Nanobody variants against pancreatic alpha-amylase

Target, pancreatic alpha-amylase from Endopterygota (possibly a single domain): MIRFRNVCWGTPMVNWWSNGNNKIAFGRGNCGFVAFNNEGQQDMLEVLQTGLPGGVYCDVISGDKVGNACTGKSIQVLADGRASININRDAEDGVIAIHLESRL

Starting nanobody, numbered sequentially along the chain: QVQLQESGGGLVQAGGSLRLSCAASGSDISNLAAGWYRQAPGKQREFVAISFKKNAMYAGSVKGRFTISRDNAKNTVYLQMNSLEPEDTAVYYCNVNRGPVEYWGQGTQVTVSA

This is the structural model for those sequences.
Amino acid sequence: MIRFRNVCWGTPMVNWWSNGNNKIAFGRGNCGFVAFNNEGQQDMLEVLQTGLPGGVYCDVISGDKVGNACTGKSIQVLADGRASININRDAEDGVIAIHLESRL
Amino acid sequence: QVQLQESGGGLVQAGGSLRLSCAASGSDISNLAAGWYRQAPGKQREFVAISFKKNAMYAGSVKGRFTISRDNAKNTVYLQMNSLEPEDTAVYYCNVNRGPVEYWGQGTQVTVSA
């Protein structure tokens, strides 16, 4: 399991988002981003600001970065920091997380 | 305005267990993201665990040993720490996010002896 970068989460929270209910997301500084879907009956599919540099990131909840590939989900972050975030309502974990060290 | 008070820290031998509590006042935290961070002497503050309702995320170094949970009736977040190692020695801080605003407790010391 790829170790999540713990010190990234000690930096200020940025880019808060919520649907006002059971979906939230936010970043930490310019180095980490997490999203939660606690909706039992709705998928989360949102275009969100991650605050991360553009690139492809491995979700560290569903898998690991191994070499230049992800064993779980991969997430494309656009040059402006936005990404499409998809968390199915019935996912084993209702969380995704990416950070600079999971960038391909 | 949310006020957070951690408790449950102390001295424990390696392999032991502790349960930390974070009691919140000033606002109901049951629908807020809440978590635990820690800071060892001479090191930067680091992430331990965070929960939002039924979901949680853990730092890799504590996954499988620590469990975050809540008691919404007591407006309290817990961190159950099992199989403690000397490397877990730190001041543990509770954190709650009310939208973009963060609240932090003053911390509780955990010391794990070999």

All structures and binding outcomes below were predicted by computation, and none was measured in an assay.

(1) G99P ranked worse than the starting nanobody, which remained the parent. In CDR3, Gly99 had only grazed target Met13 and Trp16, whereas proline packed against both. However, CDR2 lost hydrogen bonds to target Asn38 and the Gly94 backbone while gaining one to the Asp93 backbone, suggesting that a stiffer CDR3 shifted the fit elsewhere.

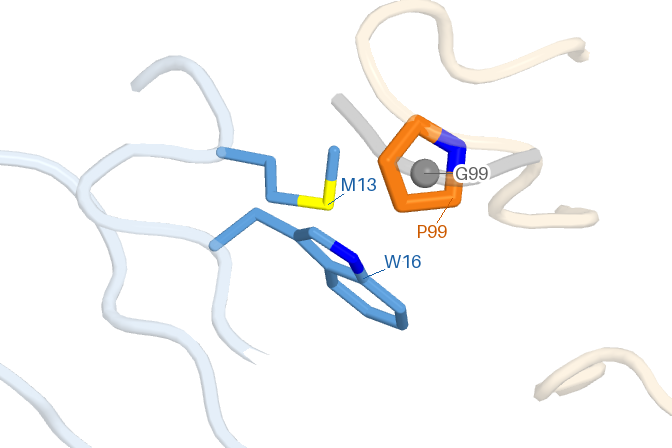
G99P beside target Met13 and Trp16, with the old side chain gray, the new one orange and target residues blue, as in all close-ups. Here and below, any dashes link polar atoms that lie close in one sampled model; the text goes by what most predictions agree on, which may be fewer bonds.

(2) With N55L, predicted binding was far weaker, and no reliable pose emerged. In the parent's CDR2, Asn55 had packed against target Phe36, Gly94 and Val95 and hydrogen-bonded to Asn38 and the backbones of Asn37 and Gly94. Leucine cannot supply those side-chain bonds, which may have mattered in this background.

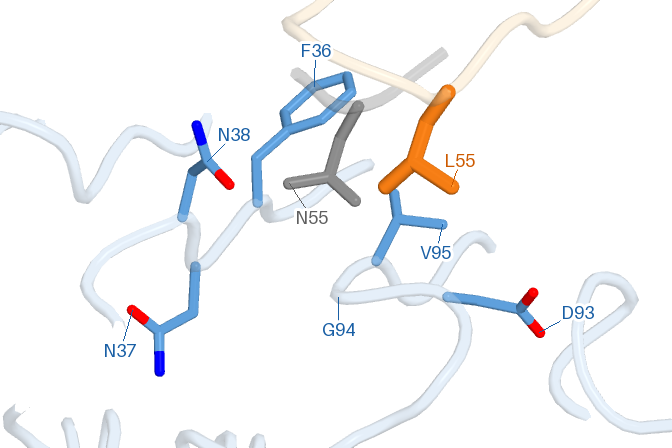
N55L with target Phe36, Asn37, Asn38 and Asp93 to Val95.

(3) K54R left the ranking essentially unchanged and was not kept. This CDR2 residue bonded to target Asn38 through its own backbone, which lysine and arginine did equally. In the framework, Tyr37 gained contact with target Gly10, and Glu46 lost its hydrogen bond to target Asn6.

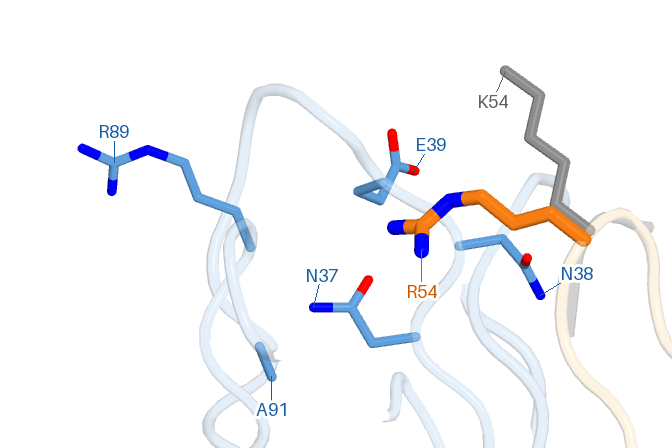
K54R near target Asn37, Asn38, Glu39, Arg89 and Ala91.

(4) N97L improved the modelled interface and became the parent. Asn97 in CDR3 had packed only against target Met13, while leucine also reached Trp16 and Phe26. A nonpolar side chain probably suited this patch of methionine and aromatic rings better than an amide did.

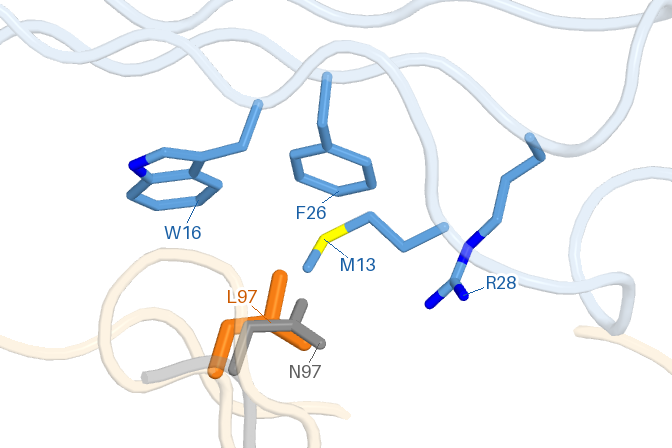
N97L among target Met13, Trp16, Phe26 and Arg28.

(5) A33P+N55L+R98Q raised predicted affinity, and all three changes were carried forward. In CDR1, Pro33 packed against target Trp16 and Ile24, where alanine had merely brushed Ile24. Leu55 traded the asparagine's hydrogen bonds for packing against target Phe36, Asn37, Asn38, Gly94 and Val95, and binder Lys53 gained a hydrogen bond to target Asn21. Neither Arg98 nor Gln98 touched the target consistently. No single change could be credited, but the contrast with mutant 2 suggested that the effect of Leu55 depended on the rest of the binder.

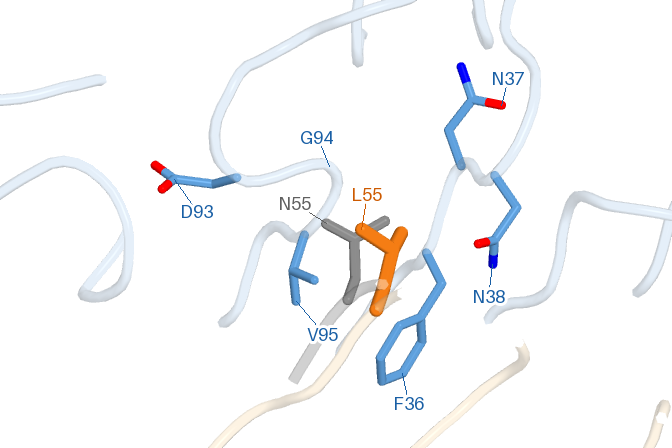
The N55L change with target Phe36, Asn37, Asn38 and Asp93 to Val95.

(6) L55N+A56P+Q98R ranked far below the parent. The restored Asn55 did not recover its hydrogen bonds and only skimmed target Asp93 and Val95. Pro56 lost alanine's faint contact with Val95, and Arg98 made no lasting contact. Binder Lys53 and Lys54 also lost bonds to target Asn21 and Asn38, respectively. Since Asn55 and Arg98 had been accommodated earlier, distortion of CDR2 by proline was a plausible but unproven cause.

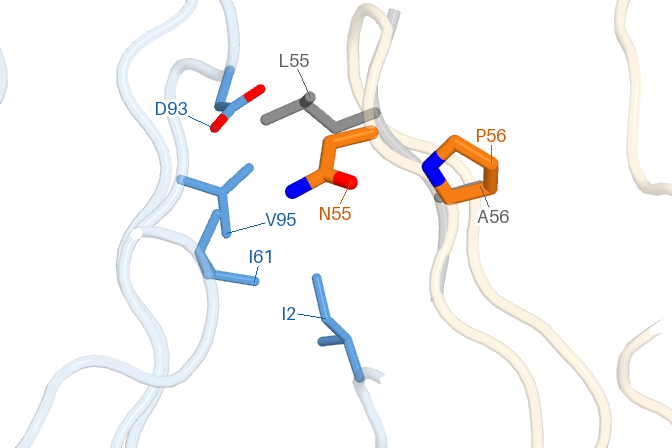
L55N and A56P near target Ile2, Ile61, Asp93 and Val95, with the old binder superposed on the new pose.

(7) For F52L+K53I+L97G, the modelled interface deteriorated sharply, leaving no dependable pose. In the parent, Phe52 had packed against target Asn22, Ile24, Phe36 and Asn38, and Lys53 had hydrogen-bonded to Asn21 and Asn22. The mutant removed that ring, that amine and the Leu97 side chain together, so their contributions could not be separated.

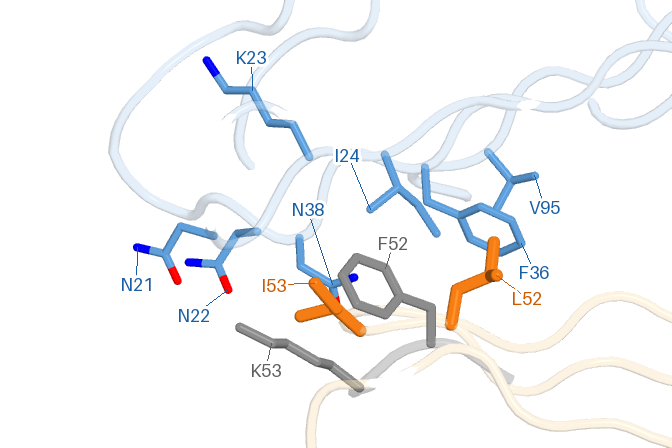
F52L and K53I, overlaid on the parent's pose, with target Asn21 to Ile24, Phe36, Asn38 and Val95.

(8) P100V gave much weaker predicted binding and could not be placed with confidence. Pro100 in CDR3 had rested against target Trp16. Valine is also nonpolar, so the proline's ring shape or its restraint of the loop probably mattered more than hydrophobicity alone.

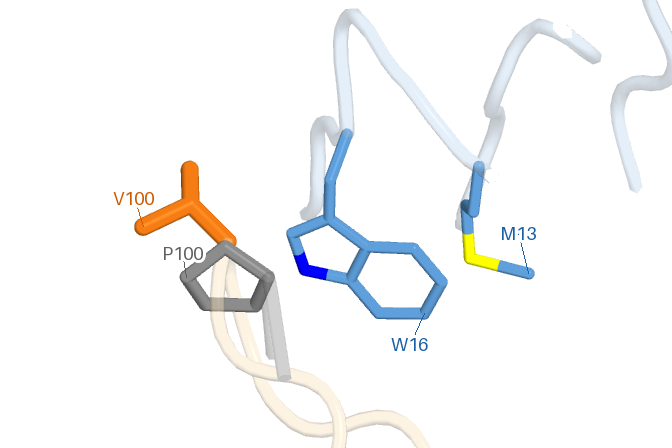
P100V beside target Met13 and Trp16.

(9) Predicted affinity was far lower for K53R+A56V+L97K, which had no trustworthy pose. Lysine brought a charge to the position where Leu97 had met target Met13, Trp16 and Phe26, a likely mismatch. Arg53 could also have disturbed the bonds to target Asn21 and Asn22, and Val56 added bulk near target Val95.

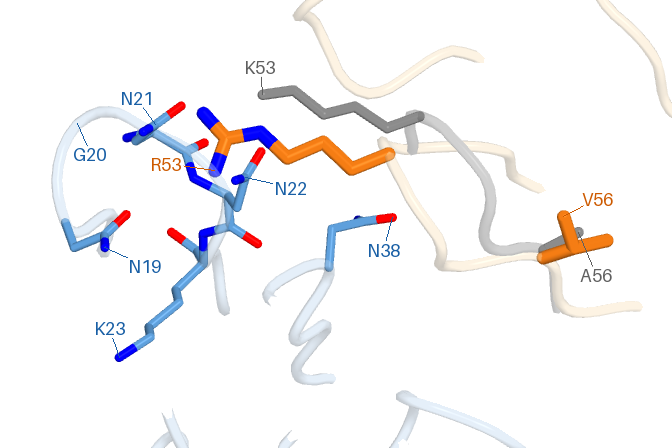
K53R and A56V, overlaid on the parent's pose, with target Asn19 to Lys23 and Asn38.

(10) A56M+A59F+G99D ranked much worse, with no convincing pose. The parent's Ala56, Ala59 and Gly99 had only lightly touched the target, at Val95, Asn6 and the Met13/Trp16 pair, respectively. Those sparse contacts did not explain the loss, although larger side chains may have crowded the interface or reshaped the loops.

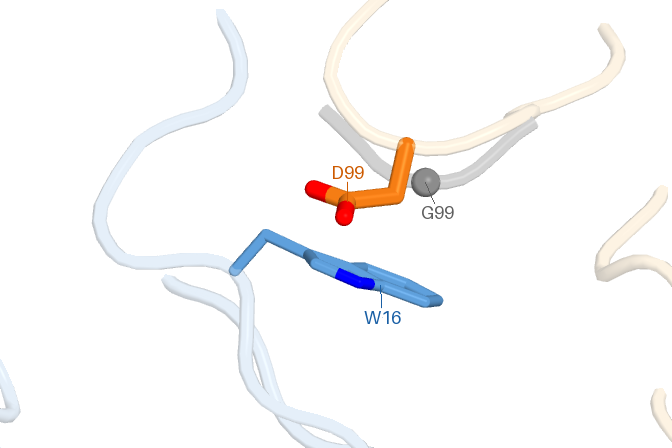
The G99D change near target Trp16, overlaid on the parent's pose.

(11) P33A+G99P+V101K greatly weakened predicted binding, and the complex could not be modelled reliably. It removed the Pro33 ring from target Trp16 and Ile24, repeated the change from mutant 1, and put a charge where Val101 had grazed target Met13. Any of these could have contributed.

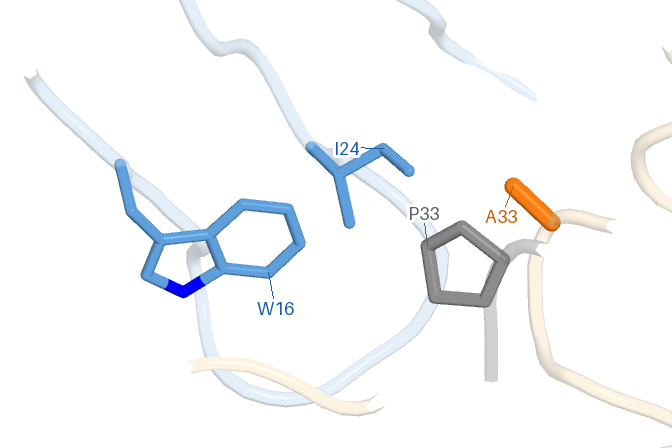
The P33A change beside target Trp16 and Ile24.

(12) G99S alone made the modelled interface deteriorate severely, and no credible pose remained. Gly99 had little contact with target Met13 and Trp16 to lose. Together with mutant 1, this suggested that CDR3 needed glycine's backbone freedom or its lack of a side chain.

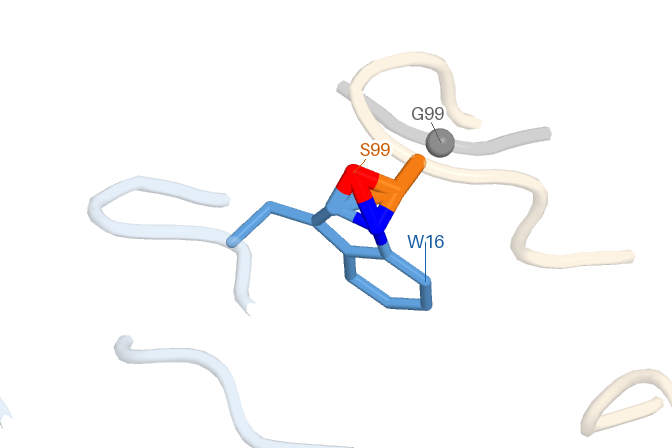
G99S near target Trp16.

(13) With E102D, predicted affinity dropped steeply and the pose became uncertain. Glu102 in CDR3 had formed a salt bridge with target Arg28, packed against Met13 and hydrogen-bonded to the Met13 backbone. Aspartate keeps the charge but is one methylene shorter, so it probably lacked the necessary reach.

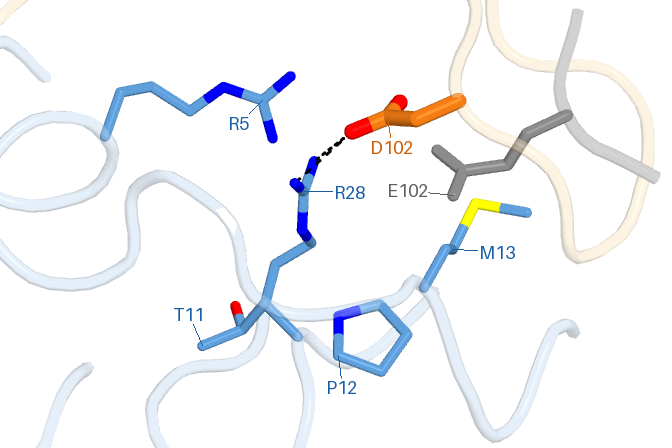
E102D with target Arg5, Thr11 to Met13 and Arg28.

(14) L55F+G99L+P100K ranked far worse and yielded no reliable pose. It enlarged the side chain lying against target Phe36 and Val95 and replaced both Gly99 and Pro100 near target Trp16. Those CDR3 positions had each been sensitive on their own, so the result said little about Phe55.

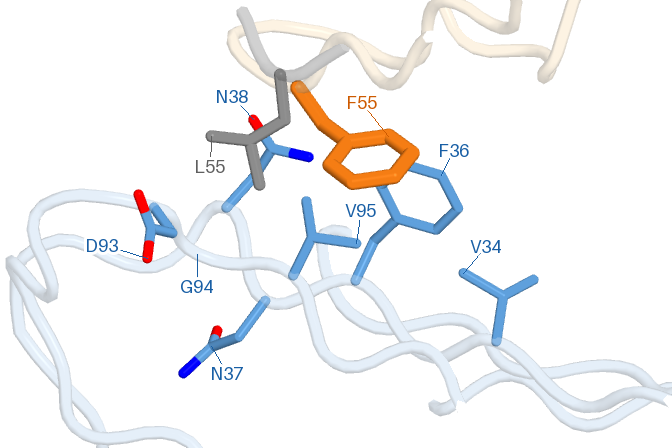
The L55F change, overlaid on the parent's pose, with target Val34, Phe36 to Asn38 and Asp93 to Val95.

(15) Predicted binding was much weaker with P100E, again without a dependable pose. A flexible, charged side chain replaced the ring that had lain against target Trp16. As with valine, the loss of proline itself was the simplest explanation.

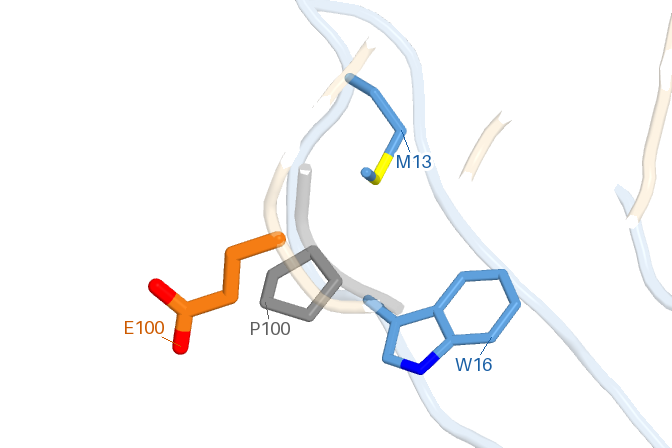
P100E, overlaid on the parent's pose, beside target Met13 and Trp16.

(16) P33A+L55N+L97M ranked worse than the parent and was not kept. Met97 preserved packing against target Met13, Trp16 and Phe26, and Asn55 regained hydrogen bonds to Asn38 and the Gly94 backbone. However, Ala33 lost target Trp16 and scarcely reached Ile24, and binder Lys53 lost its bond to target Asn21. These losses may have outweighed the gains, which included binder Met57 packing against target Trp9.

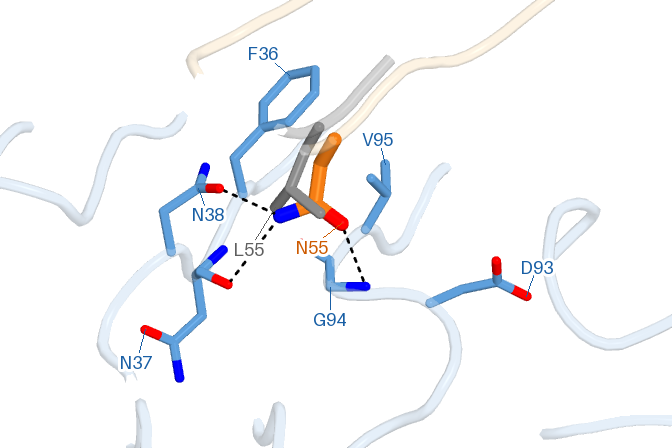
The L55N change with target Phe36, Asn37, Asn38 and Asp93 to Val95.

The best design overall was mutant 5, carrying A33P+N55L+N97L+R98Q. It ranked far better than the starting nanobody, although its interface was predicted with only moderate confidence.

Final sequence: QVQLQESGGGLVQAGGSLRLSCAASGSDISNLPAGWYRQAPGKQREFVAISFKKLAMYAGSVKGRFTISRDNAKNTVYLQMNSLEPEDTAVYYCNVLQGPVEYWGQGTQVTVSA

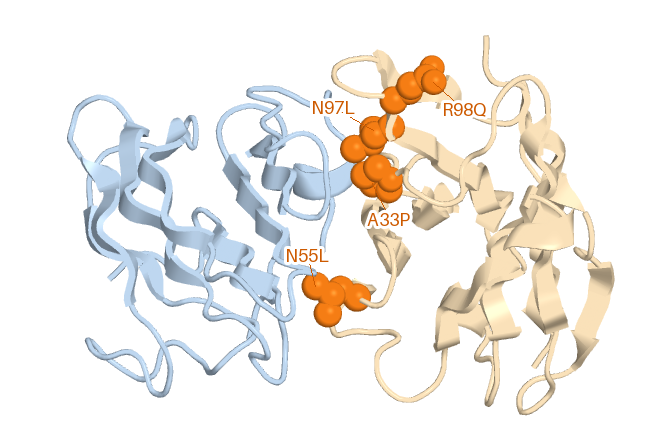
The final complex, with the target pale blue, the binder pale orange and side chains that differ from the start shown as orange spheres.

For this target, the predictions favored nonpolar cover of its Met13, Trp16, Ile24 and Phe26. Binder Leu97 gave the clearest gain, and Pro33 joined it as part of a combined change. CDR3 did best with glycine at 99, proline at 100 and the full length of glutamate at 102, facing target Arg28.

In CDR2, the favored design placed aromatic Phe52 against target Ile24 and Phe36, the Lys53 amine at target Asn21 and Asn22, and Leu55 against target Phe36 and Val95. Leu55 was favored only alongside Pro33, Leu97 and Gln98, while position 54 accepted lysine or arginine. Framework Tyr37 and Phe47 packed against target Trp9 but were never varied.

The predictions argued against replacing binder Gly99 or Pro100 and against shortening Glu102. Less certainly, because the evidence came from combined changes, they also disfavored glycine or lysine at 97 and proline or larger side chains at 56.